# Designing a minibinder against Chromobox protein like protein 5

Target, from Attini, possibly a single domain: MKDDSRIQGFKRELEADKILGSADDNGKLMYLMQWKGTDAVDMVSASEANAKCPQIVIRFYEERITWKRAKVKP

Starting binder, 84 residues: NESPFEKFLQLLRKFLEEDVSEEELKELINQAEKVHESMVNGYNEYKEDVKGSESEEAKKILKNYERAIEILKRIIEKLKEQLN

A model of the two together, with the target as the first chain:
């Protein structure tokens, strides 16, 4: 398998599938994005993801809210 | 420079990463409701703009709007449950 590092993120021109996690890159929020039609994952900026696939971003945070509630039990 | 959506997400990340005050939670809920209203308005406007179109791109955009609105509604409900 050949991984072409010059084609990454939204330049792949693939539909975003799911955000797997987030990371801070020197004060810049990044998401690890899984793409439809490939096994590849890569980092995209939060600003670009917010603009291009907000439904994917919101789903990621909803899952995190659900997980937080399960940990906070009376 | 910061969009209403980005402000909402900033507050939500704080809520997920830290203990927040009741006042901060109420602010988060208020911002979430503003974003929800904006998305519904944008959805309705786009839906009217493409009315009668059979474009697959338009259908995909409409579905993505619907998914985002539904998820945001669920987020607001979950946040309000934390308030009481």
């Amino acid at each position: 398998m050949k991984d072409d590092s010059r084609i990454q993120g939204f330049k792949r021109e693939l539909e975003a599938d799911k955000i797997l996690g987030s990371a801070d890159d020197n004060g810049k929020l990044m998401y690890l994005m899984q793409w439809k039609g490939t096994d590849a994952v890569d980092m995209v900026s939060a600003s670009e993801a917010n603009a291009k696939c907000p439904q994917i971003v919101i789903r990621f945070y909803e899952e995190r809210i659900t997980w937080k509630r399960a940990k906070v039990k009376p | 420079n910061e969009s209403p959506f980005e402000k909402f997400l900033q507050l939500l990340r704080k809520f997920l990463e830290e203990d927040v005050s009741e006042e901060e939670l109420k602010e988060l809920i208020n911002q979430a409701e503003k974003v929800h209203e904006s998305m519904v308005n944008g959805y309705n406007e786009y839906k009217e703009d493409v009315k009668g179109s059979e474009s697959e791109e338009a259908k995909k955009i409409l579905k993505n709007y619907e998914r985002a609105i539904e998820i945001l509604k669920r987020i607001i409900e979950k946040l309000k449950e934390q308030l009481n």

The target's site is mostly helical. Its P54, V57, I58, Y61 and I65 offer a hydrophobic surface, bordered by polar Q55, R59, E62, T66 and K68. The binder meets it mainly with helices 1 and 3.

All structures and outcomes here are computed, so real binding may differ. Each step is compared with the working design, the best so far.

## Step 1: F15→Y

Problem: Characterise the predicted binding outcome of F15→Y.

Solution: Predicted binding is about unchanged. In helix 1, tyrosine keeps the backbone hydrogen bond to target K68, which needs no particular side chain, but loses phenylalanine's packing there. The mutation is set aside.

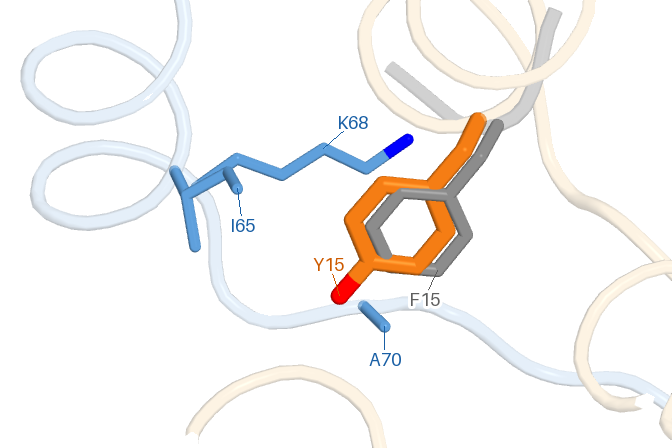
F15→Y near target I65, K68 and A70, with the old side chain gray, the new one orange and target residues blue. Dashes in these pictures mark polar contacts in a single prediction; the text goes by what most predictions agree on, which may be fewer bonds.

## Step 2: N64→K

Problem: A colleague expects N64→K to weaken binding. Does the prediction agree?

Solution: Yes, predicted binding is weaker. N64 in helix 3 hydrogen-bonds to target Q55, whereas lysine only rests against it. The lost amide pairing probably outweighs a new contact between binder Q82 and target R69. N64 stays.

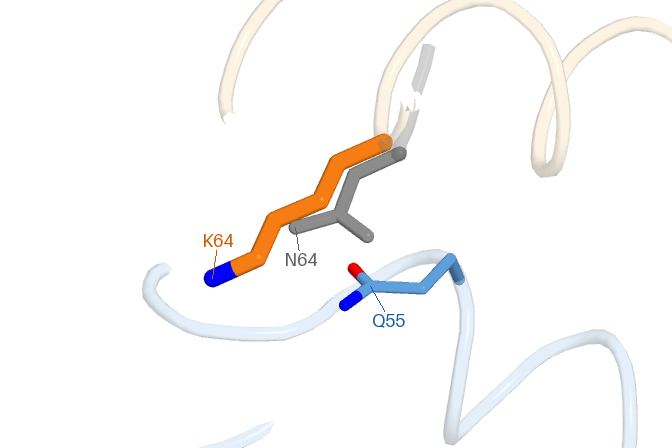
N64→K beside target Q55.

## Step 3: F5→M, L12→E, R13→M and N64→L

Problem: True or false: this variant is predicted to bind less tightly.

Solution: True, by a wide margin, and it cannot be placed reliably on the target. In the working design, F5, L12 and R13 line helix 1, and N64 bonds to target Q55. Putting a charge where L12 meets target Y61 and I65 is plausibly costly, but no mutation is isolated. All are dropped.

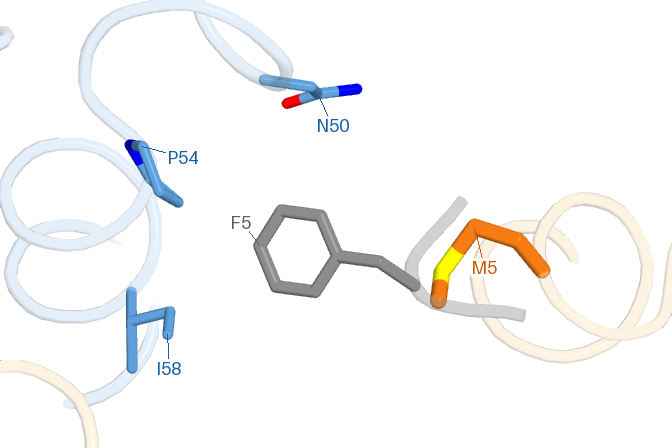
F5→M near target N50, P54 and I58, with the variant laid onto the earlier design's pose.

## Step 4: R67→E

Problem: How does R67→E alter predicted recognition of the target?

Solution: Predicted recognition improves. R67 in helix 3 sits close to target R59, positive against positive. Glutamate forms a salt bridge instead, so the gain likely comes from turning repulsion into attraction. E67 enters the working design.

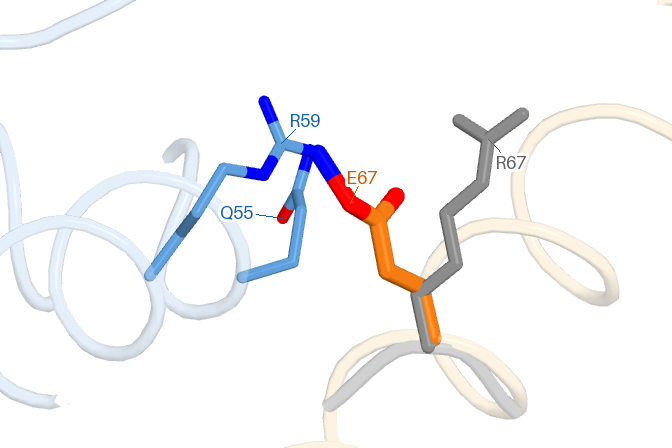
R67→E beside target Q55 and R59.

## Step 5: D19→Q, L25→H, E67→V and K78→Y

Problem: What binding outcome is expected from these mutations?

Solution: Predicted binding is impaired. V67 touches target Q55 but cannot bridge to R59. Y78 lies against target I65 and R69, giving up lysine's bonds to E62 and T66. H25 loses contact with target V72, and loop residue 19 its faint touch on K71. The lost R59 bridge is a likely contributor, given step 4. None is kept.

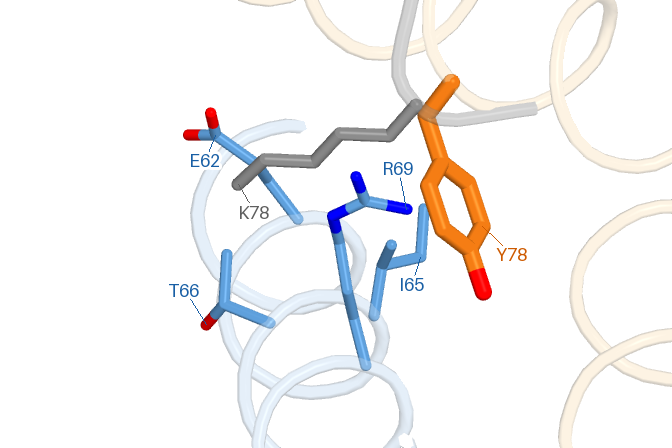
K78→Y among target E62, I65, T66 and R69.

## Step 6: E6→H and I71→Q

Problem: My colleague thinks this pair binds more poorly. Is that the prediction?

Solution: Yes, far more poorly. In helix 3, Q71 retains isoleucine's contacts with target I58 and R59 but loses E62, and binder K78 loses its bridge to E62. Position 6 barely reaches the target to begin with. Glutamine's long polar side chain may suit this spot badly, though H6 could contribute. Both are dropped.

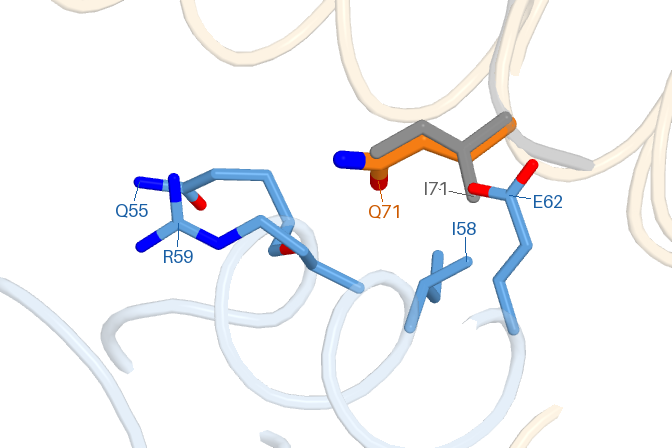
I71→Q among target Q55, I58, R59 and E62.

## Step 7: R13→W, L16→M, S21→Y and L25→Q

Problem: True or false: these mutations lower the predicted affinity.

Solution: True, and sharply. W13 trades target L29 for Y61, while M16 loses leucine's contacts with Y61 and K68. Y21 settles against target K71, V72 and K73, and Q25 shifts from V72 to A70. Binder K78 leaves target E62, I65 and T66 for W67. Such scattered changes suggest a disturbed fit, and none of the mutations is kept.

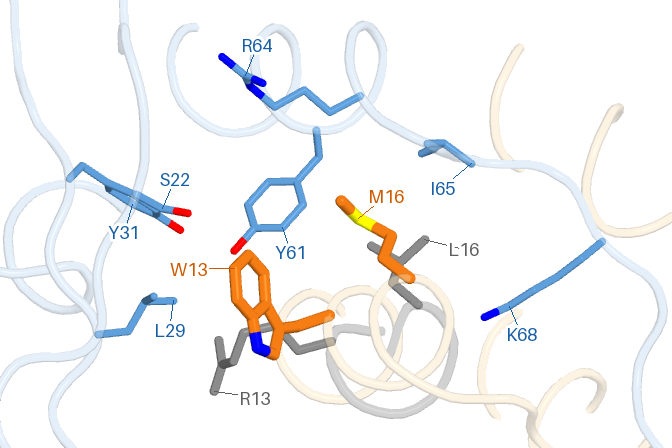
L16→M and R13→W near target L29, Y61, R64, I65 and K68.

## Step 8: F5→M and S21→H

Problem: What does this pair do to modelled recognition?

Solution: Modelled recognition becomes much worse. F5 spans target N50, P54 and I58, while methionine reaches only I58. Loop residue 21, previously marginal, now touches target K73. Losing the broad aromatic ring is the likelier cause, though it is not tested alone. Both are dropped.

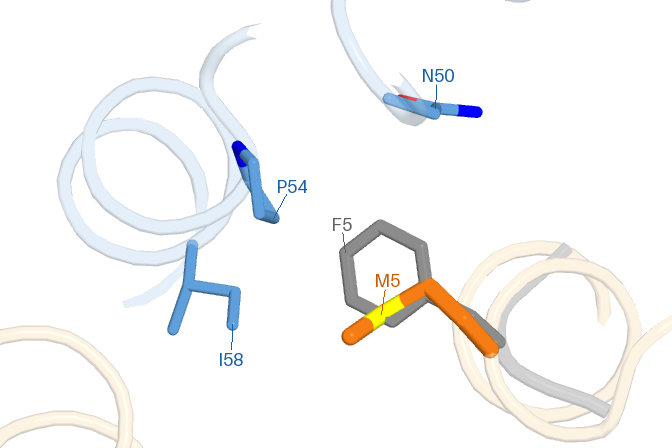
F5→M against target N50, P54 and I58.

## Step 9: F5→S, L12→V, E22→F and M39→V

Problem: Describe the predicted effect of these mutations on binding.

Solution: Predicted binding is heavily impaired. S5 makes no lasting contact, V39 in helix 2 loses methionine's reach to target I58, and F22 finds no partner. V12 still meets target Y61 and I65. The smaller side chains at 5 and 39 probably leave the patch around target I58 poorly covered. None is kept.

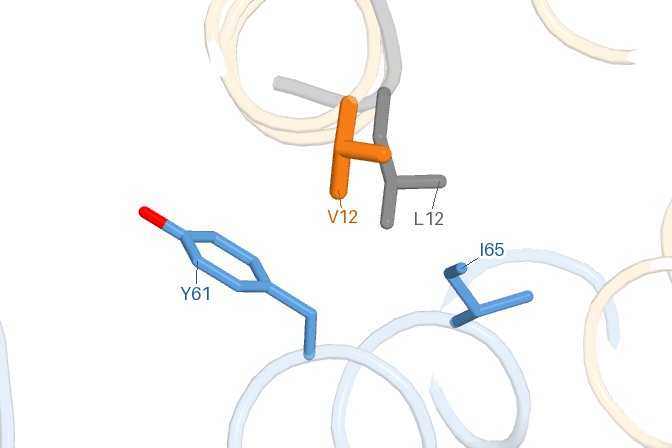
L12→V against target Y61 and I65.

## Step 10: K60→R and I71→T

Problem: A colleague suspects that this pair weakens binding. Does the prediction bear that out?

Solution: No, predicted binding is stronger. In helix 3, R60 rests against target E15 without lysine's salt bridge. T71 keeps target I58 and E62 but releases R59, and binder L16 loses K68. These losses do not explain the gain. Threonine, compact and branched like isoleucine, may fit where glutamine did not, but neither mutation is isolated. Both join the working design.

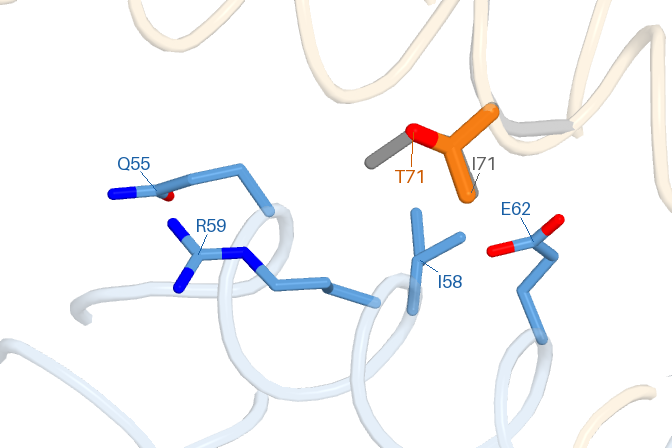
I71→T among target Q55, I58, R59 and E62.

## Step 11: F15→Y and K78→I

Problem: True or false: this variant is expected to bind less tightly.

Solution: False; predicted binding is roughly equal. F15 has no stable contact in the working design, whereas Y15 meets target I65 and K68. I78 gives up the bonds to target E62 and T66, keeps I65 and adds R69. Extra packing may offset the lost polar bonds. Neither is adopted.

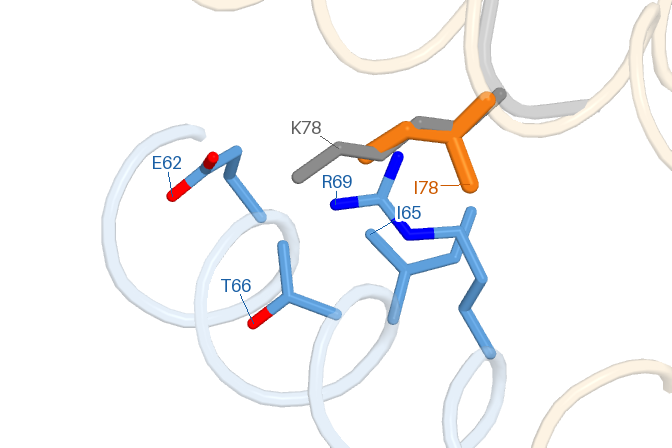
K78→I among target E62, I65, T66 and R69.

## Step 12: L12→T, F15→N, E67→K and L83→K

Problem: How is recognition expected to change with these mutations?

Solution: Predicted recognition worsens greatly. K67 loses target Q55 and R59 and restores the positive charge removed in step 4. T12 still touches target Y61 and I65, but with less hydrophobic surface. N15 gains a backbone bond to target K68, and position 83 stays out of contact. The changes at 67 and 12 are the likeliest causes. All are dropped.

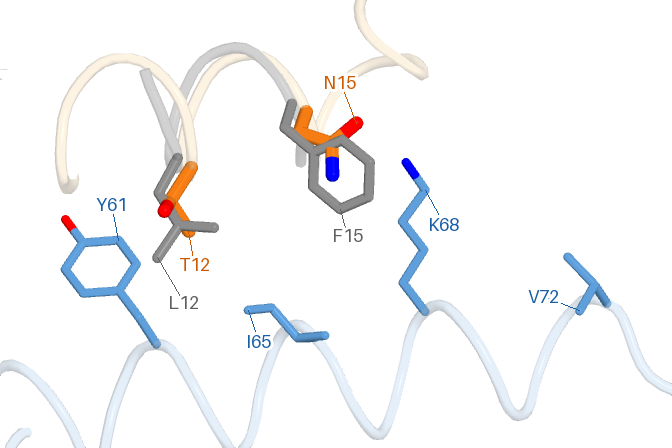
L12→T and F15→N near target Y61, I65, K68 and V72.

## Step 13: F15→Y, M39→F, K63→R and Q82→E

Problem: Characterise the computed binding outcome of this set.

Solution: Computed binding improves. F39 extends methionine's contact with target I58 to P54. Y15 lies against target K68 and bonds to it through the backbone. Binder L16, L72 and K78 pick up target K68, I58 and R69 respectively, while positions 63 and 82 make no stable contact. Since Y15 brought no gain earlier, the ring at 39 is a plausible but unproven source. All are carried forward.

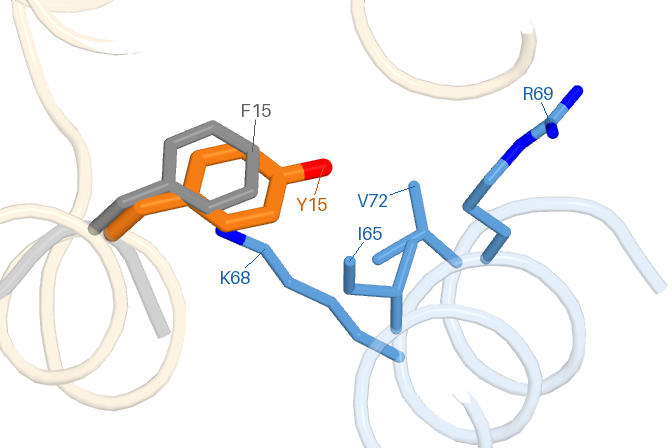
F15→Y near target I65, K68, R69 and V72.

## Step 14: L16→F, E18→D, E67→Y and I75→F

Problem: Is my colleague's forecast of poorer binding matched by the prediction?

Solution: Yes, predicted binding is far poorer, and no dependable arrangement of the complex emerges. L16 and I75 both sit against target I65 in the working design, so rings there may crowd the interface. Y67 also removes the charge that pairs with target R59, while loop residue E18 only grazes K68. None is kept.

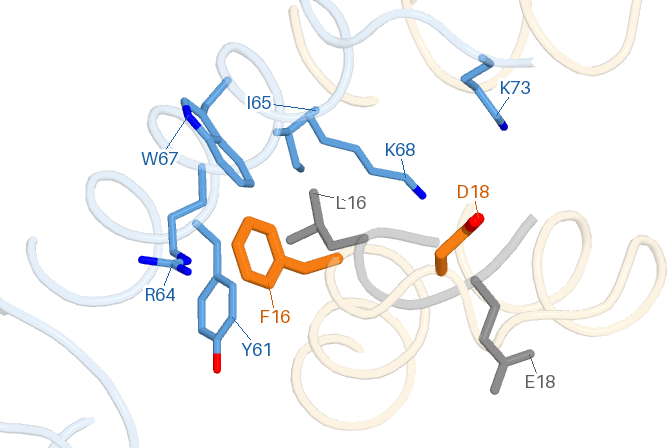
L16→F and E18→D near target Y61, R64, I65 and K68.

## Step 15: K78→I

Problem: True or false: K78→I alone is predicted to loosen binding.

Solution: False; predicted binding is comparable. Isoleucine keeps the packing on target I65 and R69 without the salt bridge to E62 or the hydrogen bond to T66. Those bonds apparently add little net benefit, perhaps because water competes for them. K78 stays.

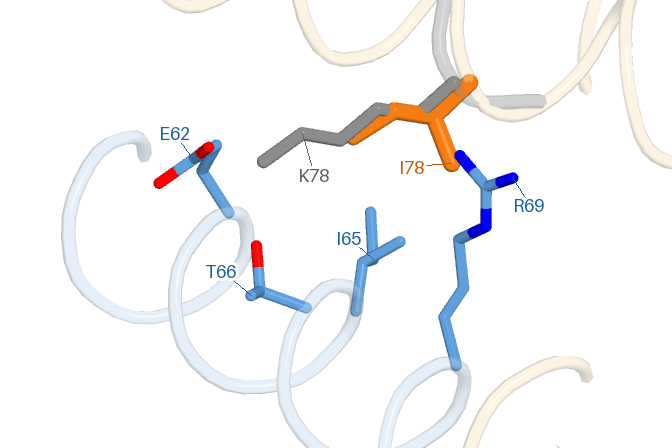
K78→I beside target E62, I65, T66 and R69.

## Step 16: P4→L

Problem: How does P4→L affect modelled recognition?

Solution: Modelled recognition is essentially unchanged. Near the start of helix 1, neither proline nor leucine holds a contact with the target. P4 stays.

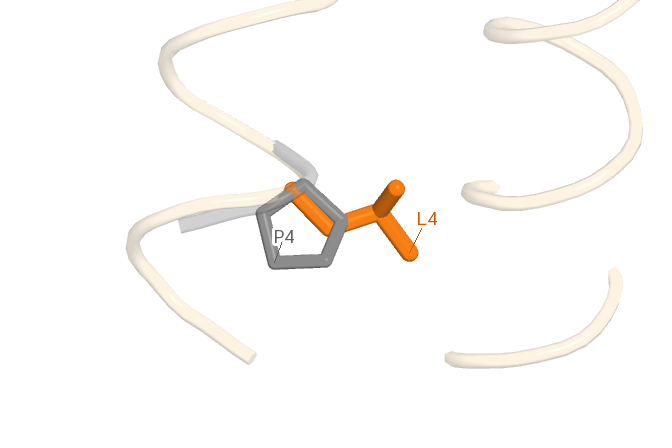
P4→L, with no target residue close enough to be drawn.

## The resulting design

The best design comes from step 13 and carries F15→Y, M39→F, K60→R, K63→R, R67→E, I71→T and Q82→E. It is predicted to bind far better than the start, with a confidently modelled interface.

Final binder: NESPFEKFLQLLRKYLEEDVSEEELKELINQAEKVHESFVNGYNEYKEDVKGSESEEAKRILRNYEEAIETLKRIIEKLKEELN

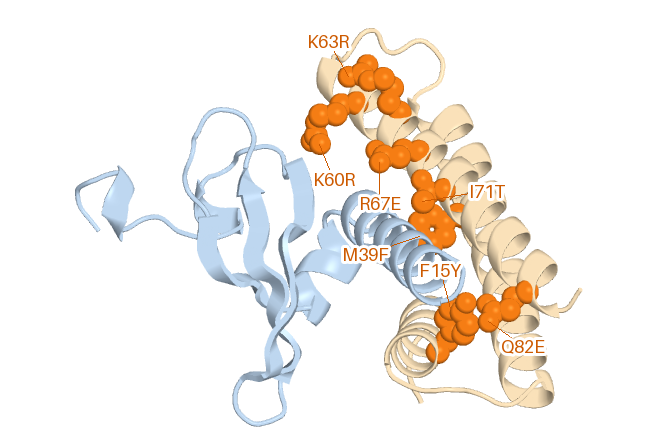
The whole final complex, target pale blue and binder pale orange, with side chains that differ from the start as orange spheres.

## What this target wants

The predictions favor thorough coverage of the target's hydrophobic surface. Aromatic binder residues at 5 and 39 cover target P54 and I58, while L9, L12, L16 and I75 lie along V57, Y61 and I65. Binder R13 adds contacts with target L29 and Y61, and compact T71 fits beside I58 and E62.

Along the polar border, they favor an acid at binder 67 opposite target R59, the only gain traced to a single mutation, and asparagine at 64 to bond with Q55. Binder 78 accepts lysine or isoleucine, 15 accepts phenylalanine or tyrosine, and 4 accepts proline or leucine.

They disfavor a positive charge at 67 and lysine at 64. With less certainty, because these mutations come in groups, they also disfavor losing the ring at 5, smaller or polar residues at 12, valine at 39, glutamine at 71 and bulky rings at 16 and 75.